Target, the microsporidian vacuolar ATP synthase subunit F: MDNRTRIGIIGDEETLTGFLIAGVENTHDNPNLIQVASATSEDDLRRAFYSLTSREDLAIVLVCDFAAEKLKDEIDTYKEIVPAILVIASKNKYT

Starting antibody Fv: VH: QVQLVQSGAEVKKPGASVKVSCKAFGYSEDKREVHWVRQAPGQGLEWVGWISPKKGETNYAQKFQGRVTMTRDTSISTAYMELSRLRSDDTAVYYCARNGKGFRFIAIWGQGTMVTVSS VL: DIQMTQSPSSVSASVGDRVTIACRASESISNFLNWYQQRPGKAPQLLIYALLVPQSGVPSRFSGSGSGTDFTLTINSLQPEDFATYYCQQKRRPVGTFGGGTKLEIK

Here is the predicted structure of the unmutated complex.
């Protein structure tokens, strides 16, 4: 886990905004915070997931519950120790 | 934005050694791996090895163990690959390459250095 | 080292064609597969990484697919600039290995 000092997040705008306010940095050239919504396609979700889980600077990837539902197969087959995958609740259940 | 510039072409005899340099320009962070990849004329890409961004740790492809040495001089943002006991089948273009920022995969390539080994 | 087998070694096609290129790993590499494009006389360029994620600026006609040990690069509606050699690479292990390459030639 050398140099894994950042977190990745796949989530709705409200969730990402909360982490930004809490001081989580989103890198400009290779964003570690990826905004998604309930309408986001499974292909775009898979791209987001594989983009973040292939990074060497992330310790953890947080995935909002609505996105994790659509990424169930990808998460279930994920066998790497780092970055760790954590499913988090979102307020996106009303979208 | 980051650019890798390699040393010029070299012609060597069998049994000699060659040392290729790779200098980073732009705002390169020396905390990224430097990879070396070679390509014989008309052939595919062959990974030679890499040198760690810290402490000079190296990983070499088994084929090159004992013949290759990779070093870095972080004060001038330059990496080196030295290949010894050259054979005619070492004739190739040697590329240096770097991972992108925070990125596991090679994204930035040097222009290549032709090394010709002939008697 | 993980062996990467690419097929075909070359393919002839016309502008507008759809082309697929296969890559097989000797053991599971999960999704740690990249595709590189190399135009004649140029260094390789990263095209697709982590199985299916396009590098910035890569046209949508390029897509990657597959899983575990069997992977495919697909180019829909070939353009003149797509005639190049394509390489897969595994990076599941520190020793990254390349496939033998597929040369895409104009028919």
């Amino acid at each position: 886990m050398d140099n894994r000092t950042r977190i990745g997040i796949i989530g709705d705008e409200e969730t990402l905004t909360g982490f930004l306010i809490a001081g989580v940095e989103n890198t400009h050239d290779n964003p570690n915070l990826i905004q998604v919504a309930s309408a986001t396609s499974e292909d775009d979700l898979r791209r987001a997931f594989y983009s973040l889980t292939s990074r060497e600077d992330l310790a953890i990837v947080l995935v909002c519950d609505f996105a994790a539902e659509k990424l169930k197969d990808e998460i279930d087959t994920y066998k790497e120790i780092v970055p760790a995958i954590l499913v988090i609740a979102s307020k996106n259940k009303y979208t | 934005q980051v650019q890798l510039v390699q040393s010029g072409a070299e012609v060597k005899k069998p049994g000699a050694s060659v040392k290729v340099s790779c200098k980073a320009f732009g705002y390169s962070e020396d905390k990224r791996e430097v990879h070396w990849v070679r390509q014989a004329p008309g052939q595919g890409l062959e990974w030679v090895g890499w040198i760690s961004p810290k402490k000079g740790e190296t990983n070499y492809a088994q084929k090159f163990q004992g013949r290759v040495t990779m070093t870095r001089d972080t004060s001038i943002s330059t990496a080196y690959m030295e290949l010894s006991r050259l054979r005619s089948d070492d004739t190739a273009v040697y590329y240096c390459a770097r991972n992108g920022k925070g990125f596991r995969f090679i994204a930035i390539w040097g222009q290549g250095t032709m090394v010709t080994v002939s008697s | 080292d993980i062996q990467m087998t690419q097929s075909p070694s070359s393919v002839s096609a016309s502008v507008g064609d759809r082309v697929t290129i296969a890559c097989r790993a000797s053991e599971s590499i999960s999704n740690f597969l990249n595709w590189y494009q190399q135009r004649p006389g140029k260094a390789p360029q990263l095209l697709i990484y982590a199985l299916l994620v396009p590098q910035s600026g890569v046209p949508s006609r390029f897509s990657g697919s597959g899983s575990g040990t069997d992977f495919t690069l697909t180019i829909n509606s070939l353009q003149p600039e797509d005639f190049a050699t394509y390489y897969c690479q595994q990076k599941r292990r520190p020793v990254g290995t390349f496939g033998g390459g597929t040369k895409l030639e104009i028919k």

The site comprised a helical surface running from target Arg46 to Ser54, with Tyr50 at its centre, and neighbouring loops bearing acidic Asp29, Glu56 and Glu80. In the starting design, light-chain CDR-L2 lay against the helix, CDR-L3 reached target Glu80, and heavy-chain CDR-H3 met target Ser54 and Glu56. Residues were numbered sequentially along each chain. All structures and effects on binding were computed, not measured.

The variant combining light-chain p.Tyr49Asn and p.Arg92Tyr came out far behind the starting design in the prediction. Framework Tyr49 had grazed target Ser51 and Ser54, while Arg92 in CDR-L3 had formed a salt bridge with target Glu80. The variant could not be placed reliably. Loss of the charge pair was a plausible cause, but the mutations were not separated.

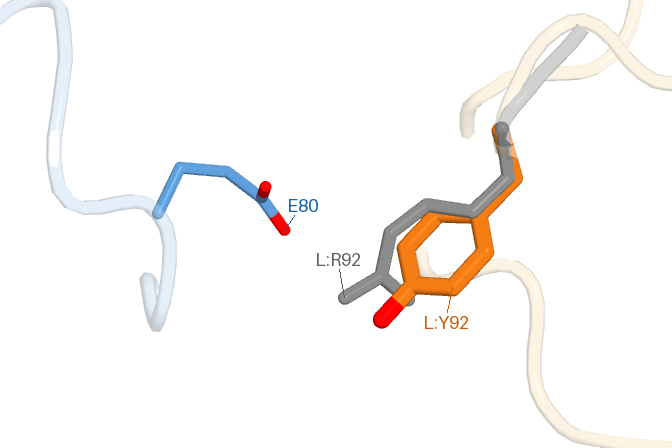
Light-chain p.Arg92Tyr laid onto the parent pose, with the old side chain gray, the new one orange and target Glu80 blue. Here and below, any dashes link polar atoms that lie close in one sampled model; the discussion ignores those that don't recur across predictions.

Light-chain p.Pro54Gln left predicted affinity essentially unchanged. This CDR-L2 proline had only brushed target Arg47, and glutamine found no lasting contact, suggesting a peripheral position. Proline was retained.

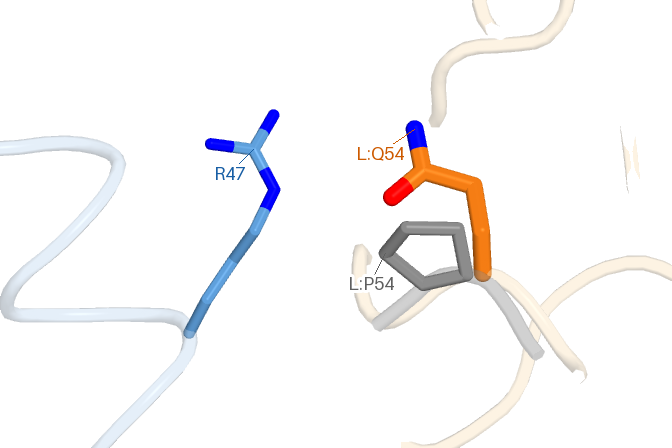
Light-chain p.Pro54Gln beside target Arg47.

Heavy-chain p.Asn99Arg with light-chain p.Leu52Ile came out level with the parent sequence in the prediction. Where Asn99 in CDR-H3 had scarcely reached target Glu56, arginine formed salt bridges with target Asp2 and Glu56, and heavy-chain Arg104 also paired with Glu56. Isoleucine preserved leucine's packing against target Arg46, Arg47 and Tyr50. The contacts did not explain why the added charge pairs brought no benefit, and the variant was set aside.

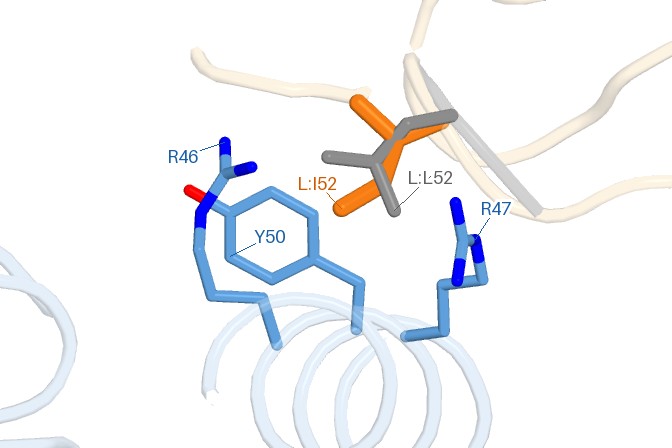
Light-chain p.Leu52Ile with target Arg46, Arg47 and Tyr50.

Light-chain p.Tyr49Phe and p.Leu52Phe together were expected to reduce affinity greatly. The former removed a hydroxyl near target Ser51 and Ser54, and the latter put a rigid ring where leucine had fitted against target Arg46, Arg47 and Tyr50. No dependable binding arrangement emerged, so crowding at the helix remained only a possible explanation.

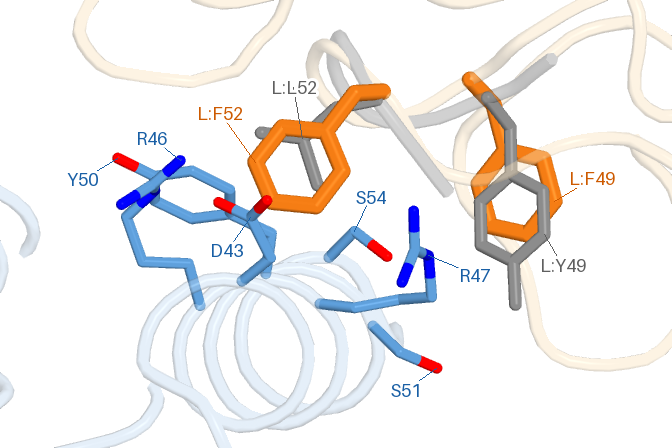
Light-chain p.Leu52Phe and p.Tyr49Phe with target Asp43, Arg46, Arg47, Tyr50, Ser51 and Ser54.

Light-chain p.Val53Tyr fell far behind in the prediction. Valine had rested against target Tyr50 and Ser51, whereas the variant's position on the target was uncertain. This part of CDR-L2 probably lacked room for a large aromatic side chain. The starting design remained the parent sequence.

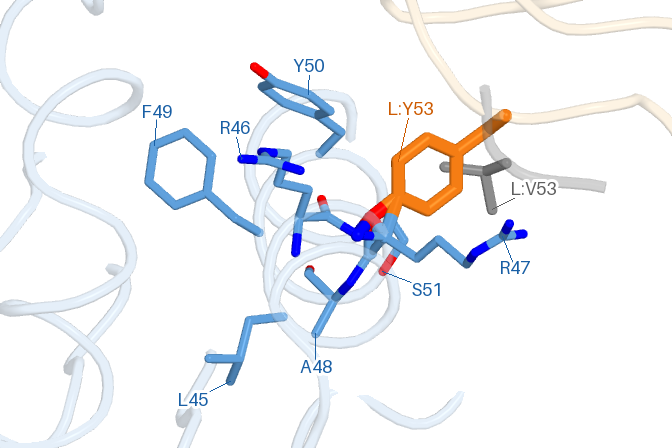
Light-chain p.Val53Tyr with target residues Leu45 through Ser51.

Light-chain p.Asn31Tyr was expected to enhance affinity. Like asparagine, the CDR-L1 tyrosine lay against target Tyr50, but it added hydrogen bonds to the backbone and side chain of target Thr53. Its ring apparently maintained the packing while carrying a hydroxyl to partners beyond asparagine's reach. This variant became the parent sequence.

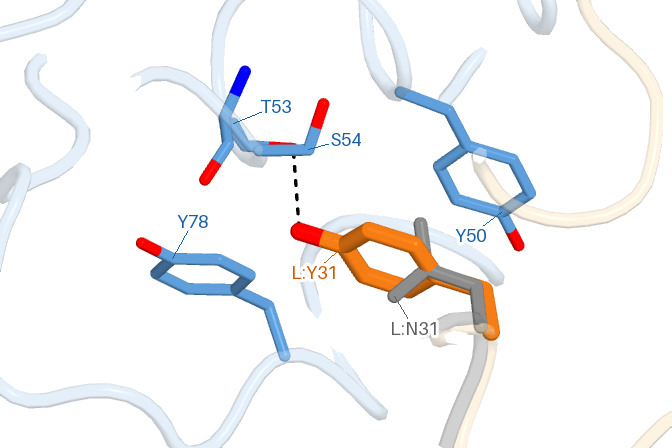
Light-chain p.Asn31Tyr with target Tyr50, Thr53, Ser54 and Tyr78.

Heavy-chain p.Lys101Gln with light-chain p.Leu52Ile came out ahead in the prediction, and both were carried forward. Gln101 in CDR-H3 kept the backbone hydrogen bond to target Asn30, and Ile52 still lay against target Arg46, Arg47 and Tyr50. Nearby, light-chain Tyr49 gained packing and a hydrogen bond with target Ser51. A subtly closer fit may have been responsible, although neither mutation could be credited alone.

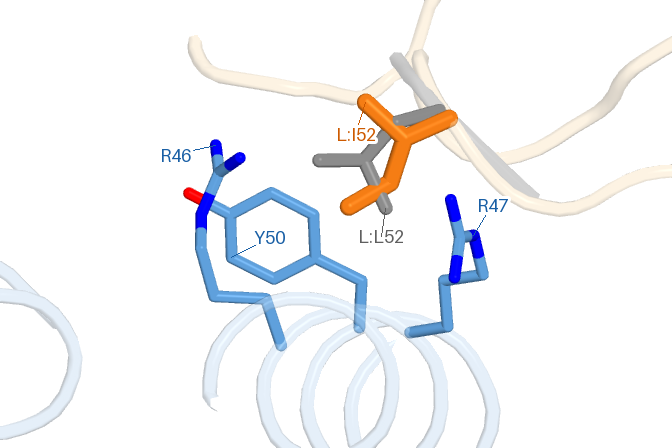
Light-chain p.Leu52Ile beside target Arg46, Arg47 and Tyr50.

Light-chain p.Tyr49Ala was expected to reduce affinity and was not retained. Alanine lost both the hydrogen bond and the packing with target Ser51, indicating that the tyrosine probably contributed to the interface despite its framework location.

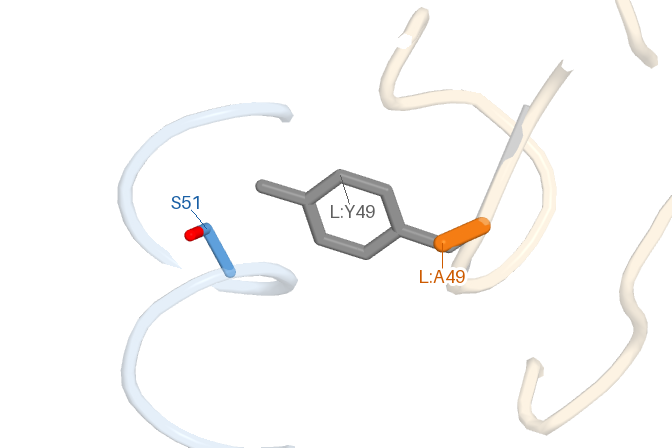
Light-chain p.Tyr49Ala with target Ser51.

With heavy-chain p.Arg104Ser, the design moved ahead in the prediction. Serine gave up arginine's hydrogen bond to the backbone of target Ser54 but stayed against target Glu56, which gained a salt bridge with light-chain Lys91. Removing a long cation from CDR-H3 may have let the lysine approach that carboxylate. The mutation entered the parent sequence.

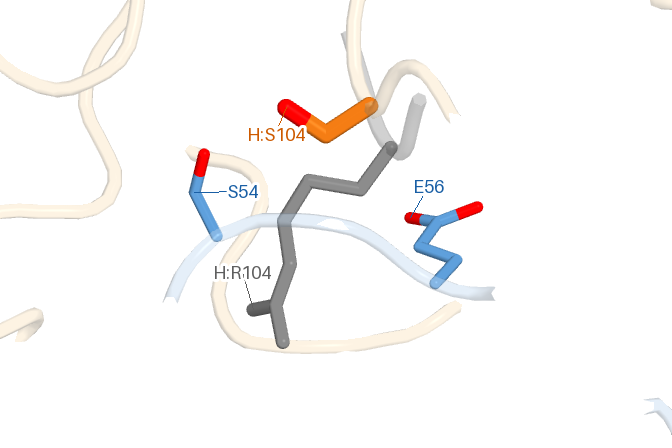
Heavy-chain p.Arg104Ser with target Ser54 and Glu56.

Heavy-chain p.Gln101Leu combined with light-chain p.Arg92Gly was expected to reduce affinity sharply. Leu101 only skimmed target Asn30, without the former backbone hydrogen bond, and Gly92 lost the salt bridge to target Glu80. Light-chain Tyr49 also lost its packing with target Ser51, and light-chain Lys91 its pairing with target Glu56. The losses spanned both chains and could not be assigned to either mutation, and neither was kept.

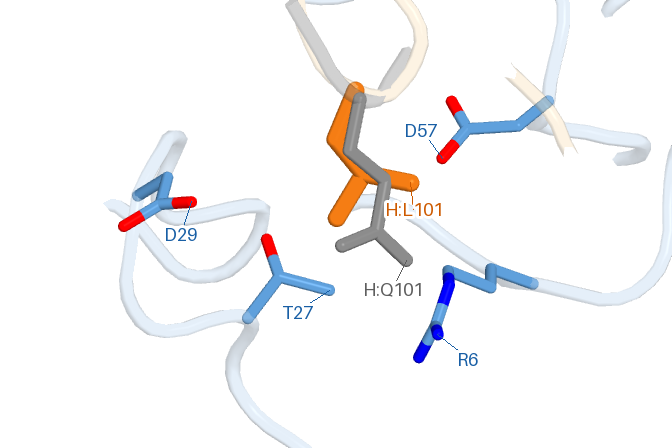
Heavy-chain p.Gln101Leu with target Arg6, Thr27, Asp29 and Asp57.

Heavy-chain p.Gln101Glu made no appreciable difference to predicted affinity. The backbone hydrogen bond to target Asn30 gave way to glancing contacts with target Arg6 and Asn30, suggesting that this bond was not essential. Glutamine stayed in the parent sequence.

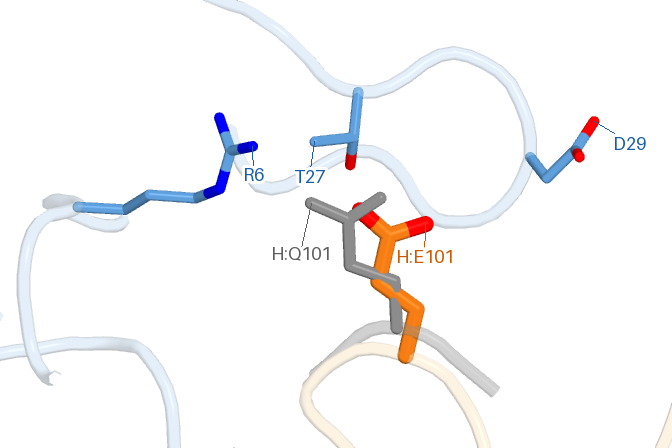
Heavy-chain p.Gln101Glu with target Arg6, Thr27 and Asp29.

The light-chain pair p.Ile52Tyr and p.Lys91Asn came out far behind in the prediction. Tyr52 retained contact with target Tyr50 but not Arg46 or Arg47, and the shorter, neutral Asn91 lost the salt bridge to target Glu56. Light-chain Phe32 also parted from target Ser54. Added contacts of heavy-chain Phe103 with target Arg55, and of light-chain Tyr31 with target Thr53, evidently did not compensate.

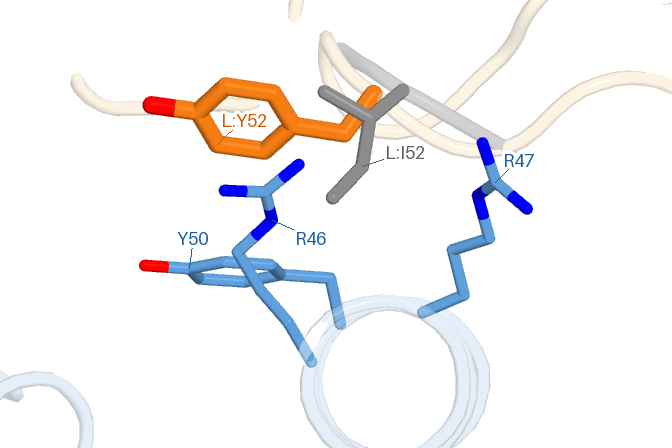
Light-chain p.Ile52Tyr with target Arg46, Arg47 and Tyr50.

For heavy-chain p.Phe103Tyr with light-chain p.Leu51Asp, a large reduction in affinity was expected. Phe103 had rested against target Asn30, and Leu51 had lightly touched target Tyr50, but the variant had no reliably modelled placement. Positioning a carboxylate beside an aromatic surface may have been costly, although the added hydroxyl could also have mattered. The parent sequence was unchanged.

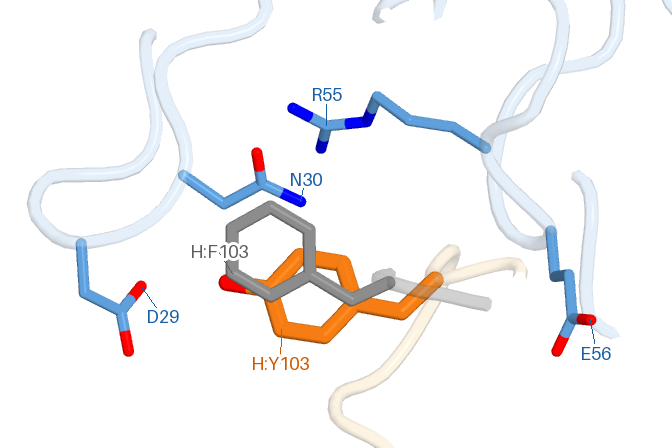
Heavy-chain p.Phe103Tyr laid onto the parent pose, with target Asp29, Asn30, Arg55 and Glu56.

Heavy-chain p.Glu33Gln and p.Asn99Pro together were expected to enhance affinity, and both were adopted. Glu33 in CDR-H1 had sat near the like-charged target Glu56, which Asn99 had grazed, and neither replacement made a persistent target contact. Heavy-chain Arg32 switched its salt bridge from target Glu56 to Asp29. In CDR-H3, Gln101 gained packing against target Thr27, Phe103 moved from target Asn30 to Glu56, and Ser104 left Glu56. Relief of charge repulsion and reshaping of the loop by proline were both plausible causes.

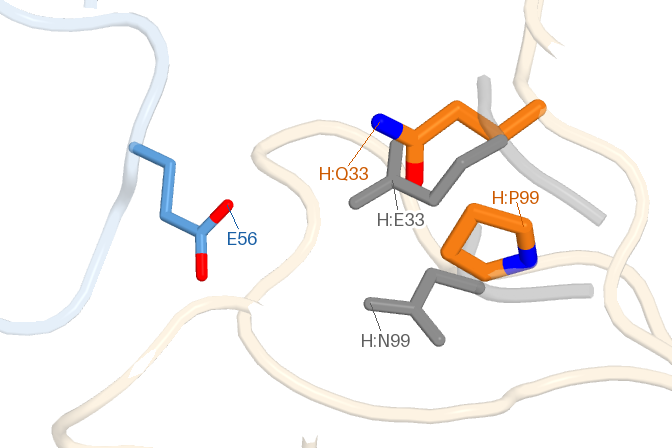
Heavy-chain p.Glu33Gln and p.Asn99Pro with target Glu56.

Heavy-chain p.Gly102Tyr with light-chain p.Tyr31His came out about even in the prediction and was not adopted. Tyr102 kept glycine's main-chain hydrogen bond with target Glu56, spread across target Thr27, Asp29, Asn30, Arg55 and Asp57, and hydrogen-bonded to Asp29. His31 preserved the contacts with target Tyr50 and Thr53 and reached Tyr78. The binder shifted, however: heavy-chain Arg32 returned from target Asp29 to Glu56, heavy-chain Phe103 gained target Asn30 and Ser54, and heavy-chain Gln101 lost target Thr27 and Asn30. Gains and losses may have cancelled.

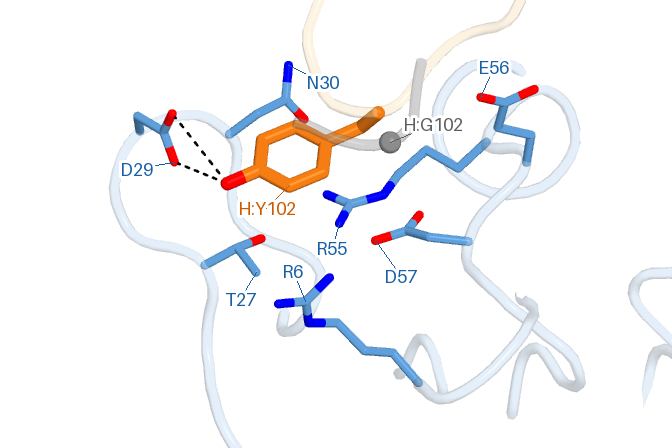
Heavy-chain p.Gly102Tyr with target Arg6, Thr27, Asp29, Asn30, Arg55, Glu56 and Asp57.

The best design carried heavy-chain p.Glu33Gln, p.Asn99Pro, p.Lys101Gln and p.Arg104Ser with light-chain p.Asn31Tyr and p.Leu52Ile. It came out far ahead of the starting design in the prediction, with a confidently modelled interface.

Its sequence was: VH: QVQLVQSGAEVKKPGASVKVSCKAFGYSEDKRQVHWVRQAPGQGLEWVGWISPKKGETNYAQKFQGRVTMTRDTSISTAYMELSRLRSDDTAVYYCARPGQGFSFIAIWGQGTMVTVSS VL: DIQMTQSPSSVSASVGDRVTIACRASESISYFLNWYQQRPGKAPQLLIYALIVPQSGVPSRFSGSGSGTDFTLTINSLQPEDFATYYCQQKRRPVGTFGGGTKLEIK

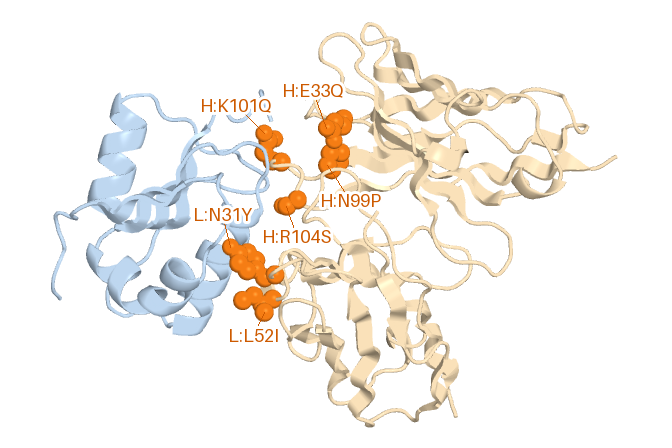
The whole final complex, with the target pale blue, the binder pale orange and side chains differing from the start as orange spheres.

Along the target helix, the predictions favored aliphatic side chains at light-chain positions 52 and 53, covering target Arg46, Arg47, Tyr50 and Ser51. Beside these, they favored rings able both to pack and to hydrogen-bond, with light-chain Tyr31 reaching target Thr53 and light-chain Tyr49 reaching target Ser51. At the acidic loops, the preferred design paired light-chain Lys91 and Arg92 with target Glu56 and Glu80, and heavy-chain Arg32 with target Asp29. It also had neutral residues at heavy-chain positions 33 and 99, a small one at 104, and CDR-H3 backbone hydrogen bonds to target Asn30 and Glu56.

The predictions disfavored truncating light-chain Tyr49 or replacing light-chain Val53 with a bulky ring. On the less certain evidence of paired mutations, they also disfavored aromatics at light-chain position 52, an acid at 51 and loss of the positive charge at 91 or 92. Additional salt bridges or broader packing did not necessarily raise predicted affinity.